The target is S-adenosylmethionine tRNA ribosyltransferase from Alphaproteobacteria.

Target sequence: MSPGRADIRAALLALAARRGPGKTFCPSEVARGLAADWRALMPEIRAEAARLQAEGHLQGFQRGRPVDPATARGPIRLGLPRG

Starting nanobody, numbered sequentially along the chain: QVQLVESGGGLVQPGGSLRLSCAASGFDPDSYPLANLGWFRQAPGQGLEAVAAINVLIGRTYYADSVKGRFTISRDNSKNTLYLQMNSLRAEDTAVYYCAANRGFITSNGGGVDYWGQGTLVTVSS

The predicted pose of the binder on its target:
């Protein structure tokens, strides 16, 4: 059974919390924990990350700079918002 | 090192229940937040079959269709123990049951599982 949006949201938030402030993780880490075909899950993970960023719960980074997870091209990192 | 030790197997009549335990040592959930833990089984002359799995980070559970509604996977994090409650047992549930741990998603064929237990035999017979 494929992971749903709620599973993806929960995993993103839990991993961000476990890493803690100032640390980041790759979105593919979440995908690899939730699905065998993790690459197919990546668009949904990036979309949910963007929704969480808009809510103030998560932030995307690329080369150390804040980015929008939905539109950034290439690999990104995710983490707790800088505060 | 991670060690997985199963217990609780035995002989039971059809319709009966059994609870398997898997004691883990050396496994730290904070080091492997994306890990999945699971149970596999192998009947004589058959391939390895995934029975149930649980995601360590979010607690999501997965079940083979053949066991849904009858088996329940759970963890006791304080005791670092994985359980499989098996109810309404059938003859076709007869197998050696293995505890498994993987740093990512557990596939149904067990390929890429990082750690295996030694197995515990479950026999369902009249």
């Amino acid at each position: 059974m494929s992971p749903g949006r709620a599973d993806i949201r929960a995993a993103l938030l839990a991993l961000a919390a476990r890493r803690g402030p100032g640390k980041t993780f790759c979105p593919s880490e979440v995908a690899r924990g939730l699905a065998a075909d993790w690459r197919a899950l990546m668009p949904e993970i990036r979309a949910e990350a963007a929704r969480l960023q808009a809510e103030g719960h998560l932030q995307g980074f690329q080369r150390g700079r804040p980015v929008d997870p939905a539109t950034a091209r290439g690999p990104i990192r995710l983490g707790l918002p800088r505060g | 090192q991670v060690q997985l030790v199963e217990s609780g197997g035995g002989l039971v009549q059809p319709g009966g229940s059994l609870r398997l335990s898997c004691a883990a040592s050396g496994f730290d959930p904070d080091s492997y937040p994306l890990a999945n833990l699971g149970w596999f089984r192998q009947a004589p002359g058959q391939g390895l079959e995934a029975v149930a799995a649980i995601n360590v980070l979010i607690g999501r559970t997965y079940y083979a269709d053949s066991v849904k509604g009858r088996f329940t996977i759970s963890r006791d994090n304080s005791k670092n123990t994985l359980y499989l409650q098996m109810n309404s047992l059938r003859a076709e549930d007869t197998a050696v049951y293995y505890c498994a741990a993987n740093r990512g998603f557990i596939t149904s064929n067990g390929g890429g599982v990082d750690y295996w237990g030694q197995g515990t035999l479950v026999t369902v017979s009249s």

The structures and binding effects described here, however plausible, are computed rather than measured.

## Mutant 1

Is Arg60Lys a good or a bad idea for binding? A good one: predicted affinity rises, and this mutant becomes the baseline.

In the binder's CDR2, Arg60 lies against target Asp7 and forms a salt bridge with it. Lysine keeps the positive charge and both interactions, so the contacts do not explain its advantage.

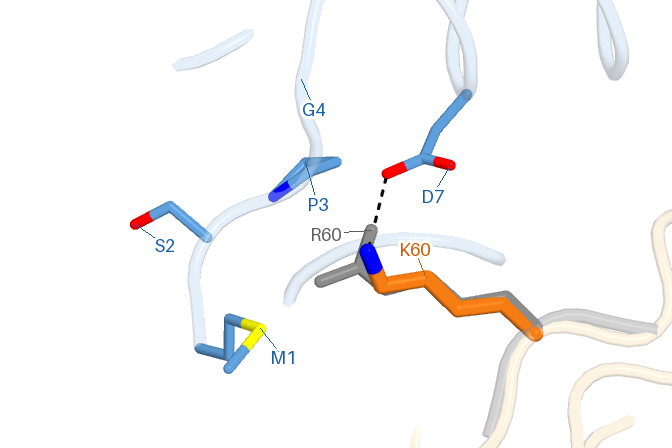
Arg60Lys, with the old side chain in gray, the new one in orange, and target residues including Met1, Pro3 and Asp7 in blue. In every panel, a dashed line is a polar contact in that particular model; the discussion ignores those that don't recur across predictions.

## Mutant 2

Would you expect Leu57Glu/Tyr62Asp/Gly104Leu to loosen the binder's hold? Yes, the predicted hold is far looser, and the baseline stands.

Binder Leu57 covers target Ala11, Ala14 and Leu15, whereas binder Tyr62 and Gly104 only graze the target. The mutant cannot be placed reliably. A carboxylate on that nonpolar helical patch is a plausible cause, but any of the substitutions could contribute.

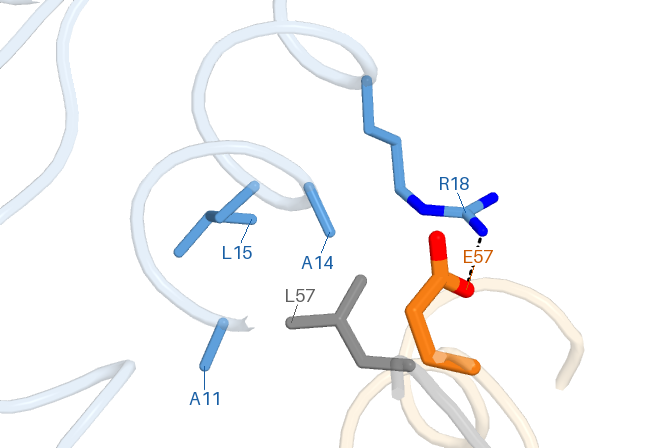
Leu57Glu beside target Ala11, Ala14, Leu15 and Arg18.

## Mutant 3

Is Ser31Glu likely to strengthen binding? No, it is predicted to be about neutral and is not kept.

Neither serine nor glutamate at this CDR1 position makes lasting contact with the target, so the added charge probably finds no partner.

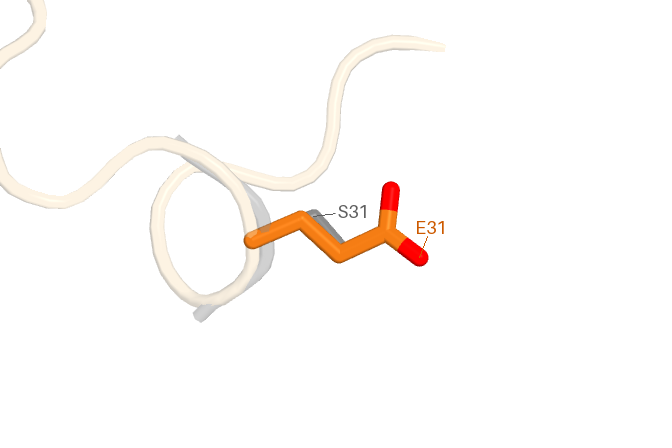
Ser31Glu, with no target residue close enough to draw.

## Mutant 4

Should Lys60Val be labeled a gain, a loss or neutral? A large predicted loss, so Lys60 stays.

Valine still touches target Asp7 but cannot form the salt bridge, and binder Leu57 loses its contact with target Leu15. This suggests that the charge pair both attracts the target and helps seat CDR2.

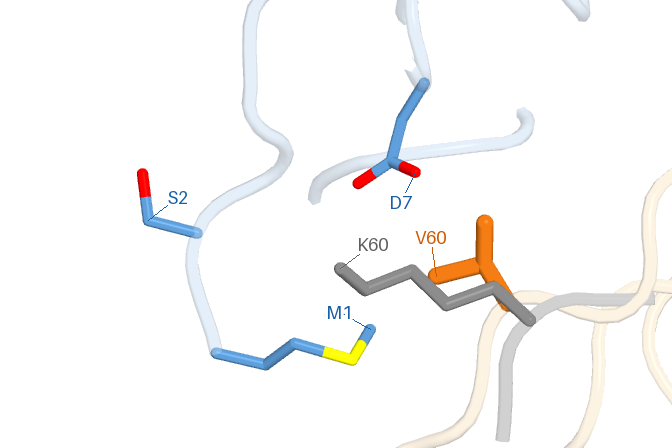
Lys60Val beside target Met1, Ser2 and Asp7.

## Mutant 5

A quick check on Asp28Ser/Asn102Lys: gain, loss or wash? A predicted gain, and both substitutions join the baseline.

Neither position 28 in CDR1 nor 102 in CDR3 steadily touches the target, before or after, and binder Asp30 even loses its salt bridge to target Arg18. The binder becomes more positive, but the contacts leave the improvement unexplained.

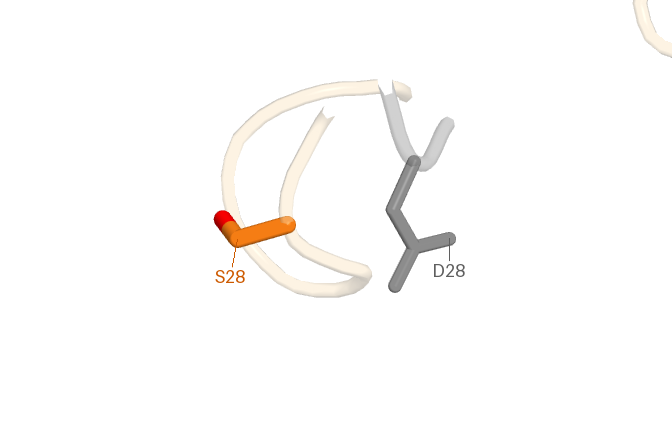
Asp28Ser, with the old binder laid onto the new pose and no target residue near enough to show.

## Mutant 6

Is Pro33Ala a good or a bad idea? A bad one here: predicted binding drops sharply, and the baseline is unchanged.

Pro33 in CDR1 rests on target Arg18, whereas alanine only brushes target Arg32 as the binder shifts. Binder Ala35 gains contact with target Gly33, and binder Phe105 with target Pro3. However, binder Leu34 and Leu57 lose target Leu15 and Ala14, respectively, and Phe105 loses its backbone hydrogen bond to target Arg32. The cost probably comes from this wider rearrangement.

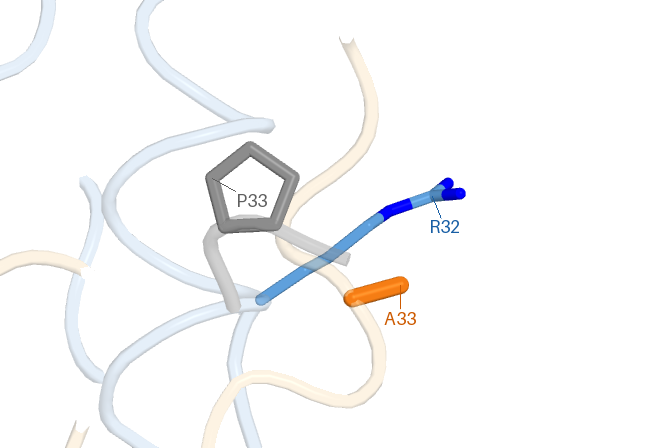
Pro33Ala near target Arg32, with the old binder laid onto the new pose.

## Mutant 7

Would you expect Leu34Asp/Leu57Pro/Tyr62Phe to loosen the hold? Yes, it loosens greatly in the prediction, and none of them is kept.

Binder residue 34 moves from target Leu15 to Arg32, although binder Pro33 picks up Leu15. Proline at 57 retains only a glancing contact with target Ala14, and phenylalanine at 62 loses tyrosine's faint touch on target Leu34. Stripping both leucines from the nonpolar patch is a likely cause, though their effects are not isolated.

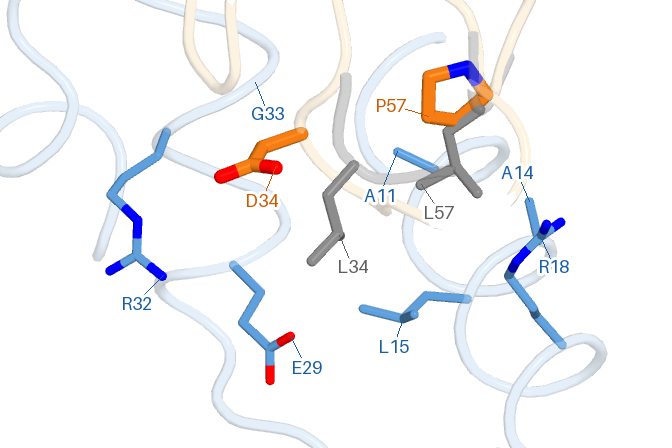
Leu34Asp/Leu57Pro among target residues including Ala11, Ala14, Leu15 and Arg32.

## Mutant 8

Is Pro33Ala/Ala35Tyr/Ser108Gly likely to strengthen binding? Yes, predicted binding improves, and all three enter the baseline.

This time binder Ala33 keeps proline's contact with target Arg18. Binder positions 35 and 108 have no stable target contact in either form. Because Pro33Ala alone does badly, Ala35Tyr, Ser108Gly or both appear to compensate, perhaps by influencing loop shape.

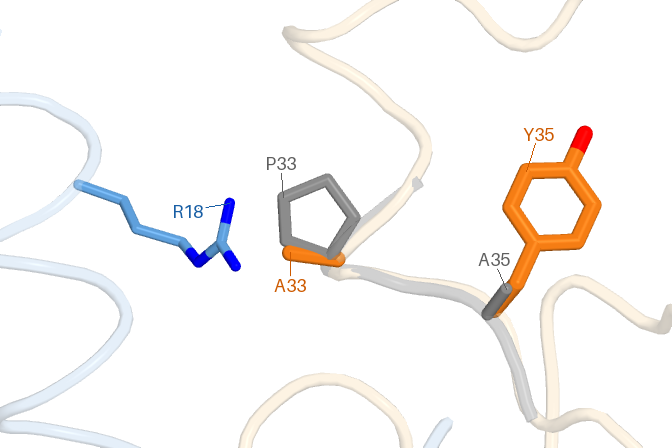
Pro33Ala/Ala35Tyr with target Arg18.

## Mutant 9

Does Leu34Phe/Thr107Asp count as a gain, a loss or neutral? A large computed loss, so the baseline holds.

Like leucine, binder Phe34 lies against target Leu15 and Glu29, and binder residue 107 still just skims target Ala36. These unchanged contacts reveal no cause. The bulkier ring or the new negative charge could be responsible.

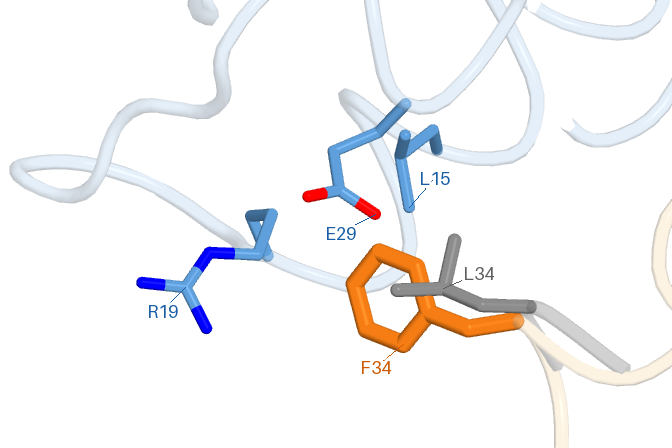
Leu34Phe beside target Leu15, Arg19 and Glu29.

## Mutant 10

A quick check on Pro29Trp: gain, loss or wash? A predicted loss, so proline stays.

Both residues only graze target Arg18, so the contacts say little. Proline restricts the backbone and may help shape CDR1, while tryptophan adds bulk without gaining a partner.

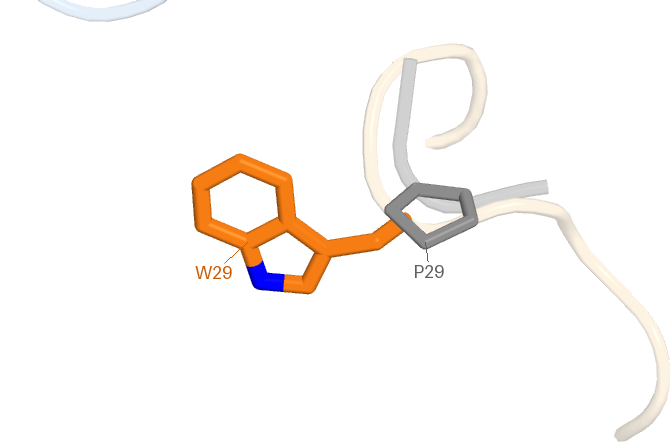
Pro29Trp, with no target residue within drawing range.

## Mutant 11

Is Gly104Thr/Phe105Trp a good or a bad idea? A bad one: modeled binding falls steeply, and the pair is dropped.

In CDR3, Phe105 lies along target Leu34, Ala35 and Ala36. Tryptophan preserves the backbone hydrogen bond to target Arg32 but trades Ala36 for target Met1. Threonine at 104 loses glycine's light touch on target Gly33. The larger ring may fit poorly, or the branched threonine may strain the loop.

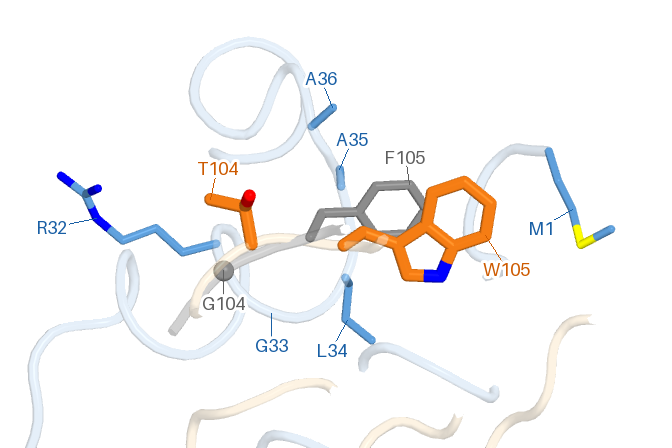
Gly104Thr/Phe105Trp with target Met1 and Arg32 through Ala36.

## Mutant 12

Would you expect Ile58Arg/Lys60Phe to loosen the hold? Yes, it is predicted to loosen severely, and the baseline remains.

Binder Ile58 sits against target Asp7, Ala10 and Ala11, next to the Lys60 salt bridge. The mutant yields no trustworthy bound structure. It removes the charge at 60 and puts one where a nonpolar side chain fits, and either change could be damaging.

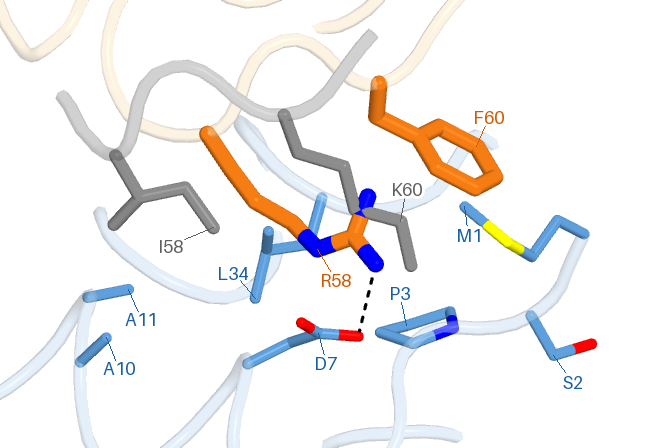
Ile58Arg/Lys60Phe among target residues including Asp7, Ala10 and Ala11.

## Mutant 13

Is Phe105Ile likely to strengthen binding? No, it is predicted to weaken it and is not adopted.

Isoleucine still meets target Leu34 and Ala35 but loses target Ala36 and the backbone hydrogen bond to Arg32. Being nonpolar seems insufficient here, and phenylalanine's reach and flat shape probably matter too.

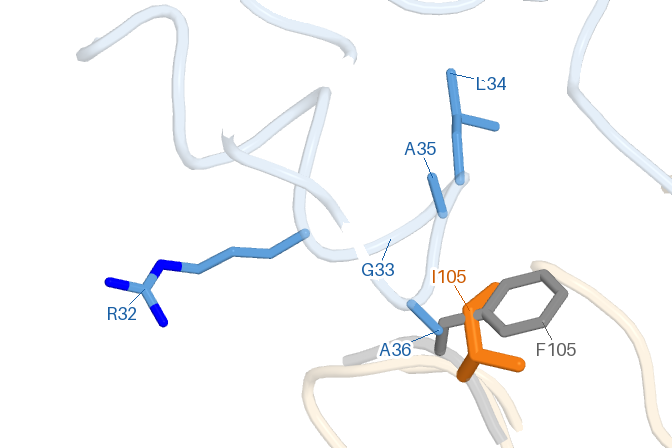
Phe105Ile beside target Arg32 through Ala36.

## Mutant 14

How would you label Asn55Tyr: gain, loss or neutral? A large predicted loss, so asparagine stays.

Asn55 in CDR2 hydrogen-bonds to the backbone of target Gly33. With tyrosine, the binder has no dependable placement. The long aromatic side chain probably cannot reproduce the small amide's bond and may crowd the interface.

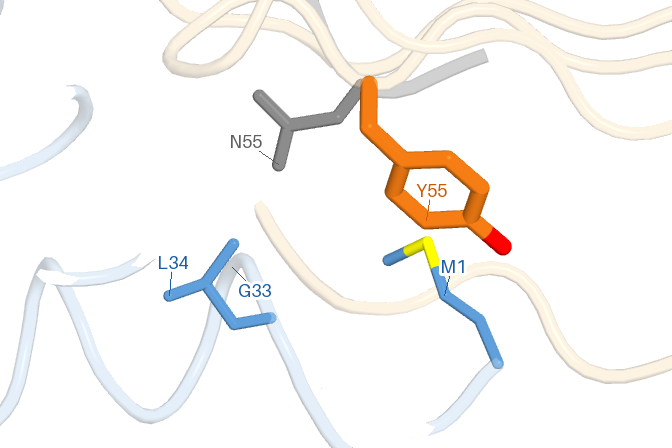
Asn55Tyr beside target Met1, Gly33 and Leu34.

## Mutant 15

A quick check on Ile58Phe/Phe105Val: gain, loss or wash? A heavy loss in the prediction, and neither is kept.

No convincing complex emerges, so the new contacts are unknown. A ring at 58 may crowd target Asp7, Ala10 and Ala11, while valine at 105 may be too short to span target Leu34 through Ala36.

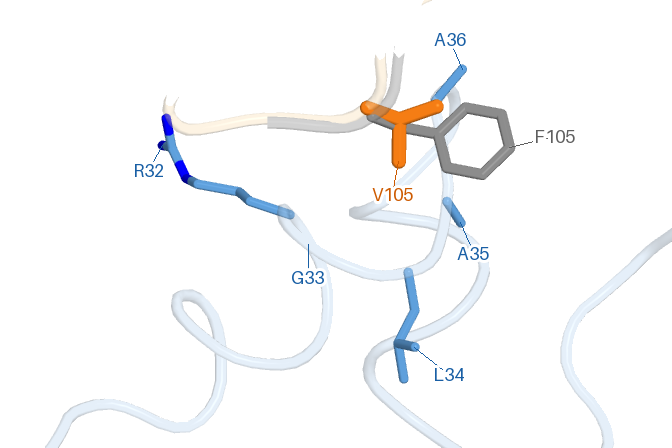
Phe105Val beside target Arg32 through Ala36.

## Mutant 16

Is Phe105His a good or a bad idea? A bad one: predicted binding drops, and phenylalanine stays.

Histidine keeps the backbone bond to target Arg32 and the contacts with target Leu34 through Ala36, and it adds a hydrogen bond to that leucine's backbone. The extra bond may not repay the cost of taking a more polar ring out of water.

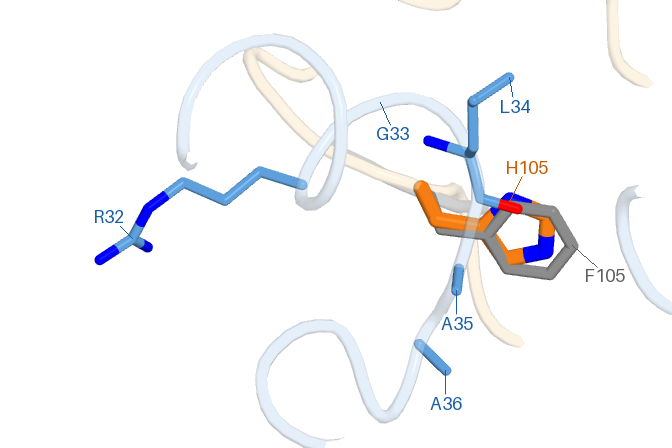
Phe105His beside target Arg32 through Ala36.

## What the target wants

The best design is mutant 8, which carries Asp28Ser/Pro33Ala/Ala35Tyr/Arg60Lys/Asn102Lys/Ser108Gly and is predicted to bind far better than the start.

Final sequence: QVQLVESGGGLVQPGGSLRLSCAASGFSPDSYALYNLGWFRQAPGQGLEAVAAINVLIGKTYYADSVKGRFTISRDNSKNTLYLQMNSLRAEDTAVYYCAAKRGFITGNGGGVDYWGQGTLVTVSS

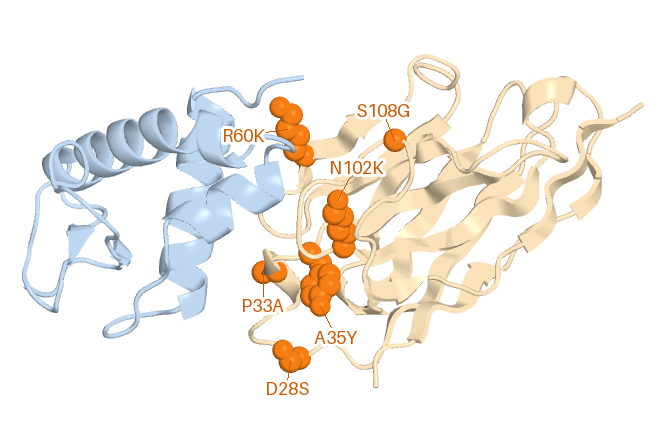
The final complex, with the target in pale blue, the binder in pale orange, and side chains that differ from the start as orange spheres.

The predictions favor aliphatic side chains against the target helix spanning Asp7 to Leu15, supplied by binder Leu34, Leu57 and Ile58. They also favor a positive residue at 60 to pair with target Asp7, lysine more than arginine. Small amides at binder Asn36 and Asn55 bond to the backbone of target Gly33. Binder Phe105 covers target Leu34 through Ala36 while its backbone bonds to Arg32, and it outperforms both isoleucine and histidine. Binder Ala33 rests on target Arg18, but is favored only when accompanied by Ala35Tyr/Ser108Gly.

The predictions argue against removing the charge at 60, adding a large ring at 29 or 55, and replacing Phe105. Charged or bulkier residues at 34, 57 and 58, proline at 57 and larger residues at 104 also look unfavorable, though that evidence comes only from combined substitutions.